Client: The site is a largely helical surface where acidic side chains lie among aromatic and aliphatic ones. How does an antibody cover the greasy parts without stranding the charges?

The target, a bacterial DNA alkylation repair enzyme or one domain of it: MAHLTARMTNALKYFSIEDSEVTSAERLAIEIERKYSSRILGEVLQNIYVRYNDYPNMLIGICKSIGYFELNDVMPWGPTMLVGLLSHKNESVKEYAVAIVENWADVDLLPLLKNLDCASVWLKEYIQDVVSYLEECNVLRKEII

The starting antibody Fv: VH: QVQLVQSGAEVKKPGSSVKVSCKASGGTFYYYRISWVRQAPGQGLEWMGWIMIILDKANYAQKFQGRVIITADESSNTAYMELNSLKSEDTAVYYCAKRPDYGEDSDESVSRFALGIWGQGTMVTVSS VL: DIVLTQTPLSLPVSLGDQASISCRSSQSVEELDGVPVFHWYLQKPGQSPKLLIYKVSNRASGVPDRFSGSGSGTDFTLKISRVEAEDLGVYFCSQFEDKFRFTFGAGTKLELK

Predicted structure:
Amino acid sequence: MAHLTARMTNALKYFSIEDSEVTSAERLAIEIERKYSSRILGEVLQNIYVRYNDYPNMLIGICKSIGYFELNDVMPWGPTMLVGLLSHKNESVKEYAVAIVENWADVDLLPLLKNLDCASVWLKEYIQDVVSYLEECNVLRKEII
Amino acid sequence: QVQLVQSGAEVKKPGSSVKVSCKASGGTFYYYRISWVRQAPGQGLEWMGWIMIILDKANYAQKFQGRVIITADESSNTAYMELNSLKSEDTAVYYCAKRPDYGEDSDESVSRFALGIWGQGTMVTVSS
Amino acid sequence: DIVLTQTPLSLPVSLGDQASISCRSSQSVEELDGVPVFHWYLQKPGQSPKLLIYKVSNRASGVPDRFSGSGSGTDFTLKISRVEAEDLGVYFCSQFEDKFRFTFGAGTKLELK
């Protein structure tokens, strides 16, 4: 546990949005999930989230790592972490968290998007567009069968 | 305005791989959702998959799962599609195409579900 | 998997004719705000596809009003009231699927007699 958290912390510390090094954190997250379990990955990411909550670039790296997985593969910890990421004061962290909701496209995530505080007009509009999309997906989800 | 410019034509042998590039300009690349669509000679259009740049997350059509890799490089504003284990039936023009990101269109969100901007296409010929 | 069947596959016309192209989906087309997410593209010779009609009947920017789309359920139609030379090419229908997946028809070639 502690050495997995240290490895993942190092991968996230050297993360850069402009650099392909973001895939190193994703690859390590995949390795942890495959070699150990989704639960262990969740514990690793939650420990880093708590300790490094004031480091937005590390939290963005966490978002990209979570976003690799399908929703069912990260239950129940994925949505729980998403609540915290969506509520984060850093607007970029919120934006990446909203992108996870968009990508998962599951109507059960709709409550996570309601009543979010954000200062950016663009982010408010983005959230509203994703809410509208998910509300329509509720009909589509019922008709997939 | 947003433009998508693709790499040049390629001739490949069966069993090899091809990597087609799609360079974007005229907007903020990290907001883009880039799709890849191919067209065999005299045939229709076939959707291959798409990537959400901000998450570096690709989604693939079932037919191509395991053979196609869609990636992006934010530093160069370029998306890539790599197709492995090429066969003669993979001979086609490969297009990158973009739906509007959230914030590009008016309150008519309808275009978010259509491919409005297309690259010029890249001919890939697979022959021995 | 969803299949879109276009008819006819080739449509020879004279300039000024009315043209009608049909597309049938193997399954009911998914709706957004009560409107099927069903589109038409035109590919002129040597060019990339271009969005023509979106969500059944809405013309994309710059598309003349001689183009009209209609349909519901599984059956959709594109009409051209008066064919002009610039309208020649291959028309594709398209259906949106869940998670931004798309299906395309095989195409209808609109060509001079």

Consultant: All the structures and outcomes here are computed, so real binding may differ. H: and L: mark the antibody's heavy and light chains, numbered sequentially along each, and unprefixed residues are the target's. The starting design is the current lead until a variant beats it.

Client: H:Y31, in CDR-H1, rests against W122. What is the net effect of H:Y31D on binding?

Consultant: A large predicted loss, with no reliable pose. Aspartate gives up the aromatic contact and probably puts a negative charge near E95.

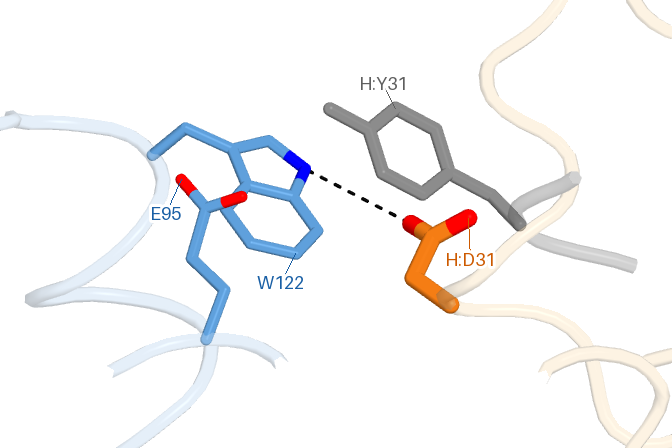
H:Y31D near E95 and W122, with the old side chain gray, the new one orange and target residues blue. Dashes in these pictures mark polar contacts in a single prediction; the text goes by what most predictions agree on, which may be fewer bonds.

Client: H:Y30 hydrogen-bonds to E95 and leans on Y96, H:L55 covers A99 and I100, and L:L32 meets E136. Tell me plainly whether H:Y30R+H:L55T+L:L32W helps or harms.

Consultant: It is predicted to harm badly, leaving no trustworthy pose. Threonine may cover the nonpolar patch poorly, but no substitution can be singled out.

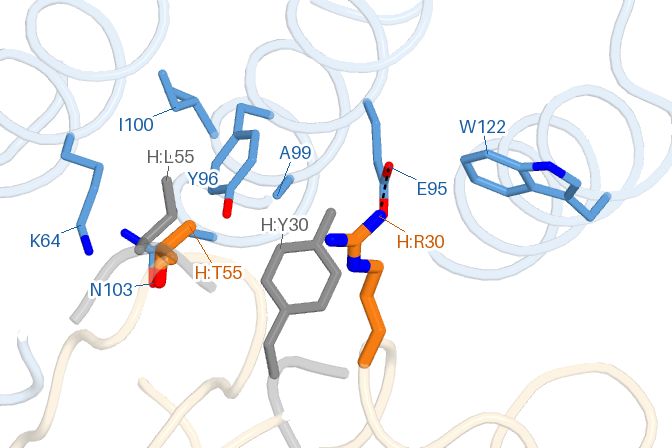
H:L55T and H:Y30R with E95, Y96, A99 and I100.

Client: H:Y31 touches W122, and H:M52 lies over A99, E102 and N103. H:Y102 hydrogen-bonds to E102 and W122 and contacts Y126 and D129. How would H:Y31H+H:M52F+H:Y102K change the interaction?

Consultant: It is expected to strengthen it, and this becomes the current lead. H:H31 hydrogen-bonds to E95 and sits against Y126, while H:F52 keeps methionine's partners. H:K102 only grazes E125, and H:R33 loses its salt bridge to E102. Histidine's polar ring and phenylalanine's rigid face may outweigh those losses, though the credit is shared.

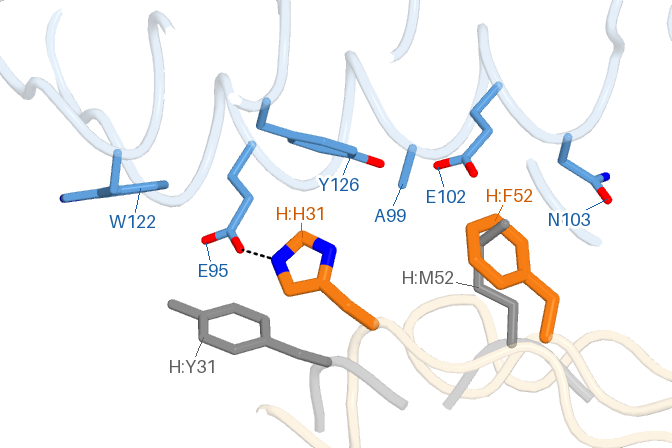
H:M52F and H:Y31H with E95, A99, E102, N103, W122 and Y126.

Client: H:F52 covers A99, E102 and N103, H:D56 sits near the like-charged E26, and H:R99 pairs with E102. Is it true that H:F52I+H:D56L+H:R99D would impair recognition?

Consultant: True, according to the prediction. The pose moves, H:I52 loses A99, H:L56 meets S20, and H:D99 holds no lasting contact. The hydrogen bonds to E95 go too. Reversing the charge facing E102 plausibly costs more than relief near E26 returns.

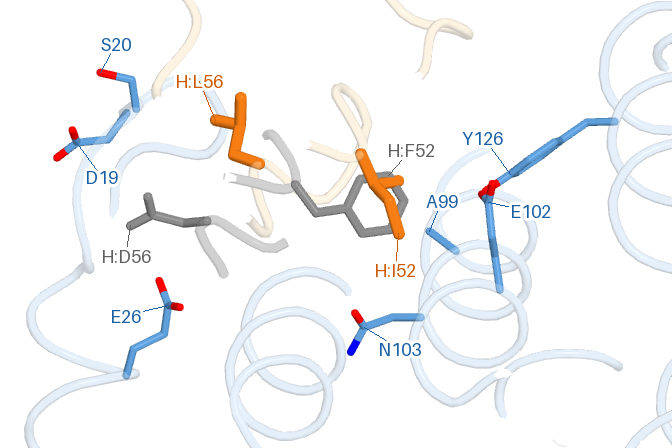
H:F52I and H:D56L with S20, E26, A99, E102 and N103.

Client: H:L55 touches A99, I100 and N103. H:R112 bonds to D129 through both charge and backbone and lies on Y133, while L:D33 skims E135 and E136. How does H:L55I+H:R112V+L:D33N look?

Consultant: Very poor, with modelled binding falling sharply. H:I55 loses I100, H:V112 merely brushes D129, and L:N33 stays peripheral. H:K57 also lets go of the Y68 backbone. Valine seems to surrender arginine's contacts without supplying replacements.

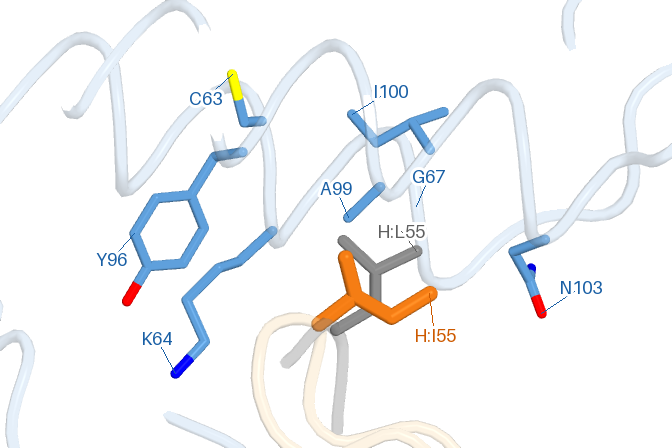
H:L55I with A99, I100 and N103.

Client: With H:F52 on A99, E102 and N103, H:R112 on D129 and Y133, and L:D33 at the rim, does H:F52W+H:R112T+L:D33G make the association less stable?

Consultant: Yes, it is computed to be less stable. Tryptophan keeps the same partners, but the pose shifts, H:T112 has no consistent contact, and L:G33 hardly reaches E136. The larger ring apparently cannot make up for what is lost.

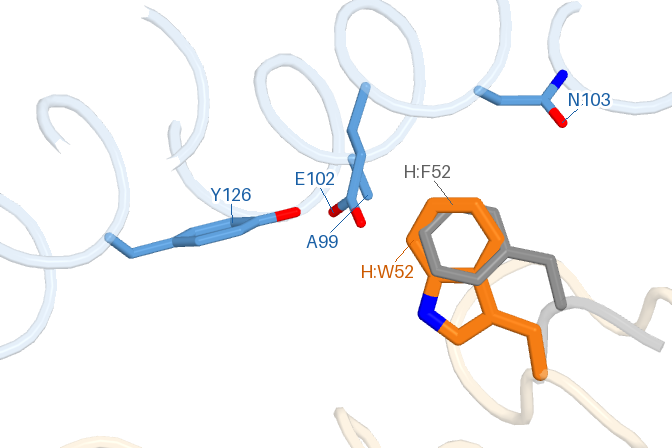
H:F52W with A99, E102, N103 and Y126.

Client: H:R33 now just grazes E102 and N103, H:L55 covers A99, I100 and N103, and L:D33 skims E135 and E136. What is the net effect of H:R33I+H:L55M+L:D33N?

Consultant: A large predicted loss, without a dependable pose. The contacts do little to explain it, though H:R33 may offset the site's negative charge even from a distance.

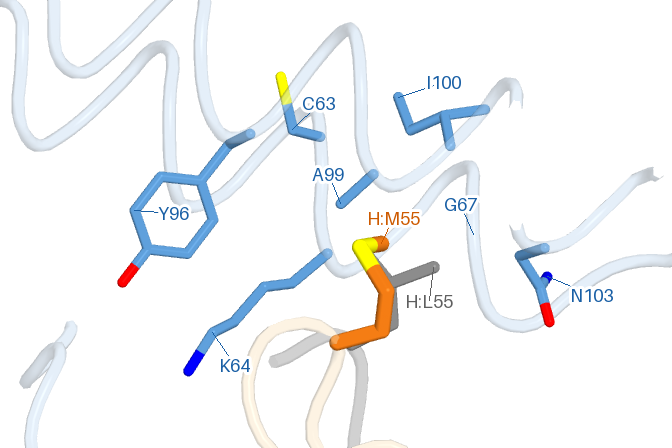
H:L55M with A99, I100 and N103.

Client: H:F113 rests on Y133 and E136, beside H:R112 on D129 and Y133. H:L55 has its usual partners. Does H:L55I+H:R112P+H:F113T help or harm?

Consultant: It harms predicted binding. In a shifted pose, H:I55 loses A99, H:P112 retains only Y133, and H:T113 scarcely meets the target. H:R99 also parts from E102. Threonine is probably too small and polar to cover Y133.

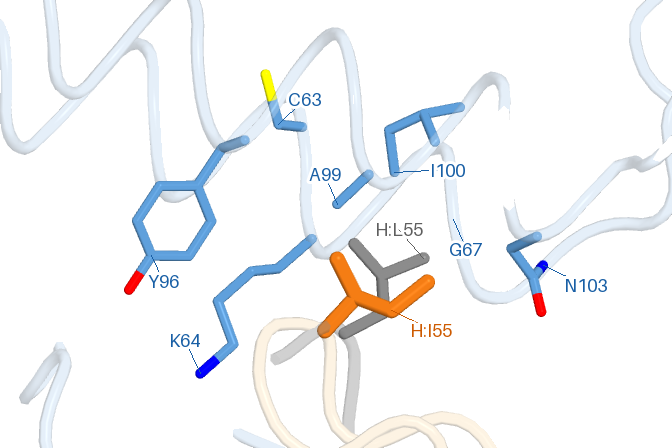
H:L55I with Y96, A99, I100 and N103.

Client: How would H:L55I+H:D56P+L:D33N change things? That alters the leucine over A99 and I100 and the aspartates near E26 and E136.

Consultant: It is expected to weaken the interaction. H:I55 meets G67 and N103 but leaves A99 and I100, while H:P56 and L:N33 make only glancing contacts. Isoleucine loses part of leucine's footprint each time, suggesting that branching close to the backbone fits poorly here.

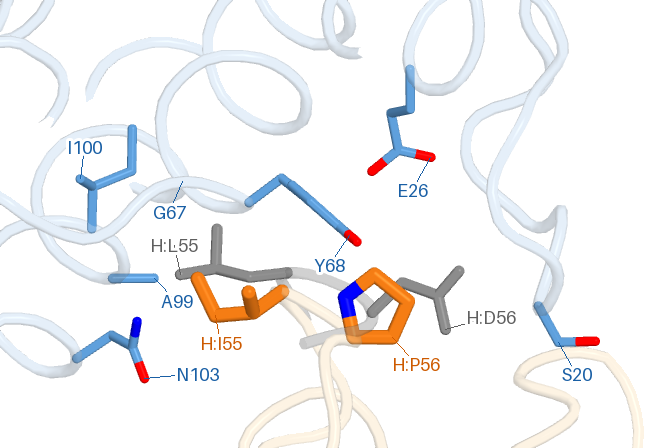
H:L55I and H:D56P with S20, E26, G67, A99, I100 and N103.

Client: Take H:L55 on A99, I100 and N103, H:D56 near E26, and H:F113 on Y133 and E136. Is it true that H:L55W+H:D56L+H:F113R would impair recognition?

Consultant: True, and severely in the prediction, which settles on no credible pose. Tryptophan may crowd leucine's niche, and arginine may be a poor replacement for a nonpolar ring.

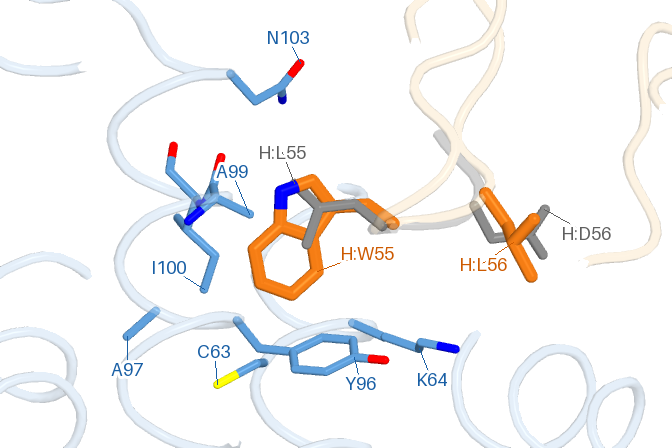
H:L55W and H:D56L, laid onto the earlier design's pose, with K64, Y96, A99, I100 and N103.

Client: H:I54 lies on Y96 and A99, next to H:L55, and H:R112 holds D129. How does H:I54W+H:L55N+H:R112T look?

Consultant: Very poor. Predicted binding deteriorates greatly and the placement is uncertain. Adding bulk and polarity to the aliphatic tip of CDR-H2 probably spoils its fit, and the D129 salt bridge is sacrificed too.

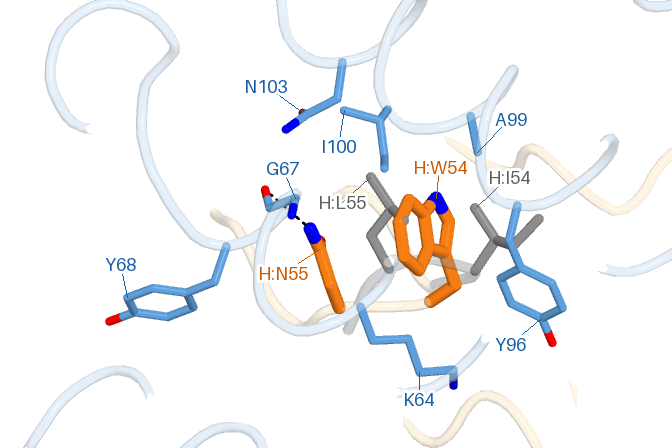
H:L55N and H:I54W with Y96, A99, I100 and N103.

Client: H:H31 engages E95 and Y126, H:F52 covers A99, E102 and N103, and H:R112 engages D129 and Y133. Does H:H31Y+H:F52L+H:R112Y make the association less stable?

Consultant: Yes, far less stable as modelled, with no convincing pose. Tyrosine at H:31 is compatible with the starting pose, so the other substitutions or the combination seem likelier causes.

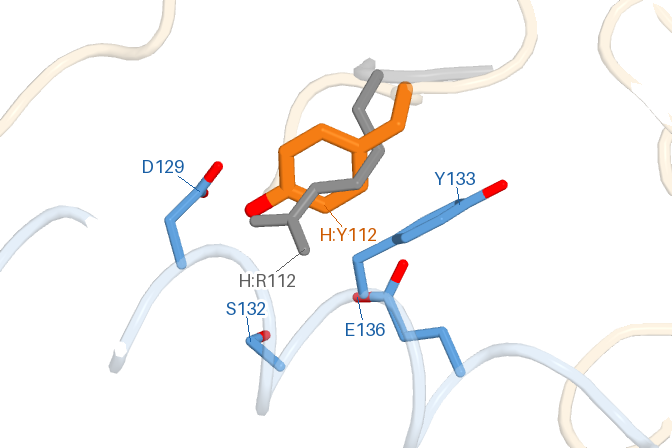
H:R112Y, laid onto the earlier design's pose, with D129, S132, Y133 and E136.

Client: L:V35, in CDR-L1, has no lasting contact with the target. What is the net effect of L:V35F?

Consultant: A predicted net gain, making this the current lead. L:F35 reaches C137, L140 and R141, and L:P36 settles against I144, though L:L32 leaves E136. The ring probably spans a gap to a mostly nonpolar patch that valine cannot reach.

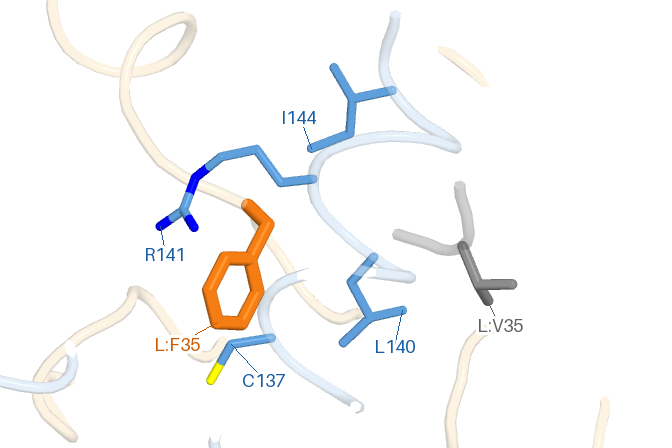
L:V35F, with the old binder laid onto the new pose, beside C137, L140, R141 and I144.

Client: H:F113 now contacts Y133, E136, C137 and L140. Does H:F113L help or harm?

Consultant: Neither, really, in the prediction, so the current lead stays. Leucine keeps Y133 and E136 but loses the other two, while H:S111 gains a hydrogen bond to E136. A sizeable nonpolar side chain seems sufficient here, aromatic or not.

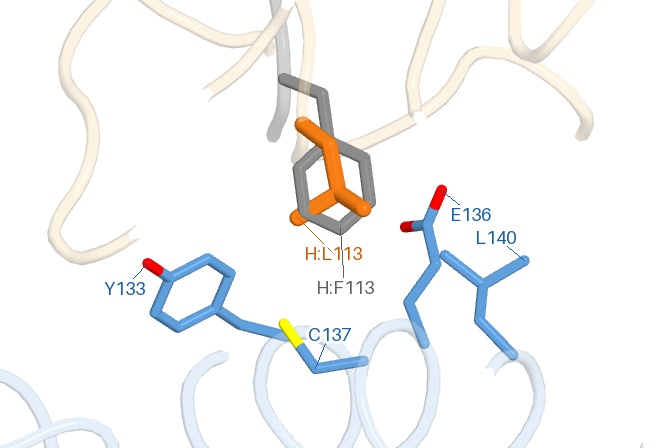
H:F113L with Y133, E136, C137 and L140.

Client: L:D98, in CDR-L3, forms a salt bridge with R141. How would L:D98Y change the interaction?

Consultant: It is expected to weaken it. Tyrosine lies against A105 and hydrogen-bonds to its backbone, and L:K99 meets W104, but these apparently do not repay the lost charge pair.

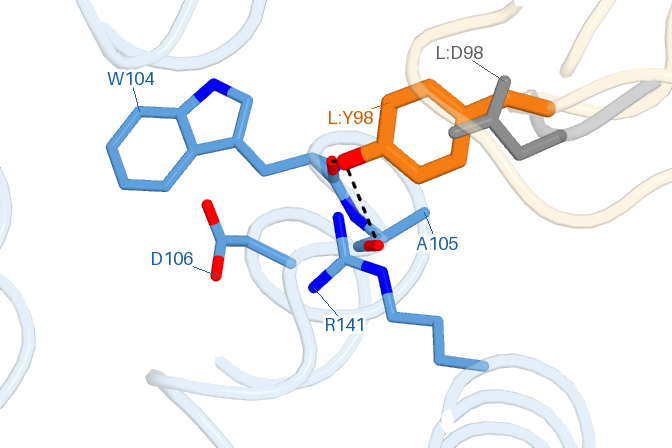
L:D98Y with W104, A105, D106 and R141.

Client: H:Y30 hydrogen-bonds to E95, H:R112 holds D129 and Y133, and H:F113 spans Y133, E136, C137 and L140. Is it true that H:Y30R+H:R112L+H:F113L would impair recognition?

Consultant: Not true; predicted recognition improves, and this becomes the current lead. H:R30 forms a salt bridge with E95. H:L112 gives up D129 but lies against S132 and Y133, with a backbone hydrogen bond to E136, and H:L113 keeps Y133 and E136. Since H:F113L alone is neutral, the new charge pair, the packing at H:112 or both probably supply the gain. H:Y30R also appears in an earlier losing variant, a reminder that a combination's result cannot be assigned to each member.

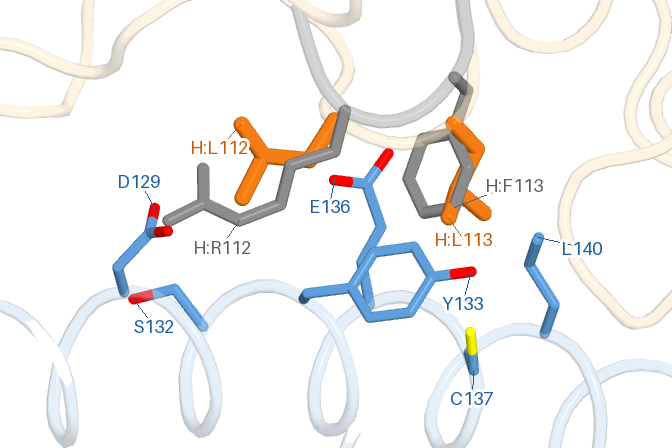
H:R112L and H:F113L with D129, S132, Y133, E136, C137 and L140.

Client: Which design is best overall?

Consultant: That last variant, whose predicted binding is far better than the starting design's, with a confidently modelled interface. It carries H:Y30R+H:Y31H+H:M52F+H:Y102K+H:R112L+H:F113L+L:V35F.

Its sequence: VH: QVQLVQSGAEVKKPGSSVKVSCKASGGTFRHYRISWVRQAPGQGLEWMGWIFIILDKANYAQKFQGRVIITADESSNTAYMELNSLKSEDTAVYYCAKRPDKGEDSDESVSLLALGIWGQGTMVTVSS VL: DIVLTQTPLSLPVSLGDQASISCRSSQSVEELDGFPVFHWYLQKPGQSPKLLIYKVSNRASGVPDRFSGSGSGTDFTLKISRVEAEDLGVYFCSQFEDKFRFTFGAGTKLELK

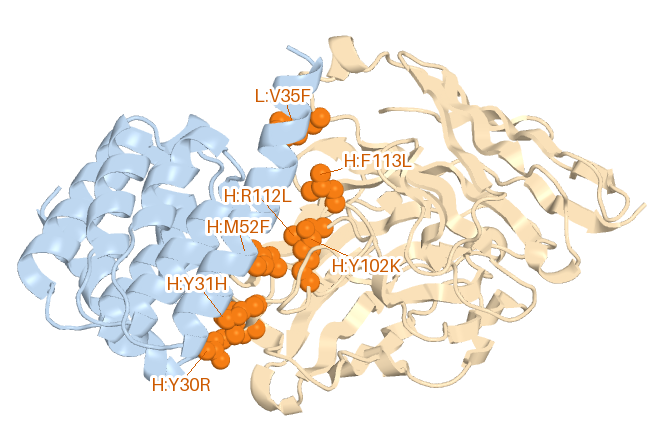
The whole final complex, with the target pale blue, the binder pale orange and side chains that differ from the start as orange spheres.

Client: What does this target want from a binder?

Consultant: The predictions favor positive or hydrogen-bonding partners for its glutamates: H:R30 and H:H31 at E95, H:R99 at E102, H:K57 and L:K99 at E70, and H:S111 and L:K55 at E136. Between them they favor fitted nonpolar side chains, with H:F52, H:I54 and H:L55 around A99, and H:L112, H:L113 and L:F100 around Y133. The D129 salt bridge appears dispensable when leucine supplies packing instead. Phenylalanine at L:35 helps on its own, although it is not among the final model's main contacts, where L:V37 covers L140.

The clearest things to avoid are aspartate at H:31 and trading L:D98 for tyrosine. Every variant replacing H:L55 also fares worse, as do those with valine, threonine, proline or tyrosine at H:112, but these always come with other substitutions, so those warnings are less certain.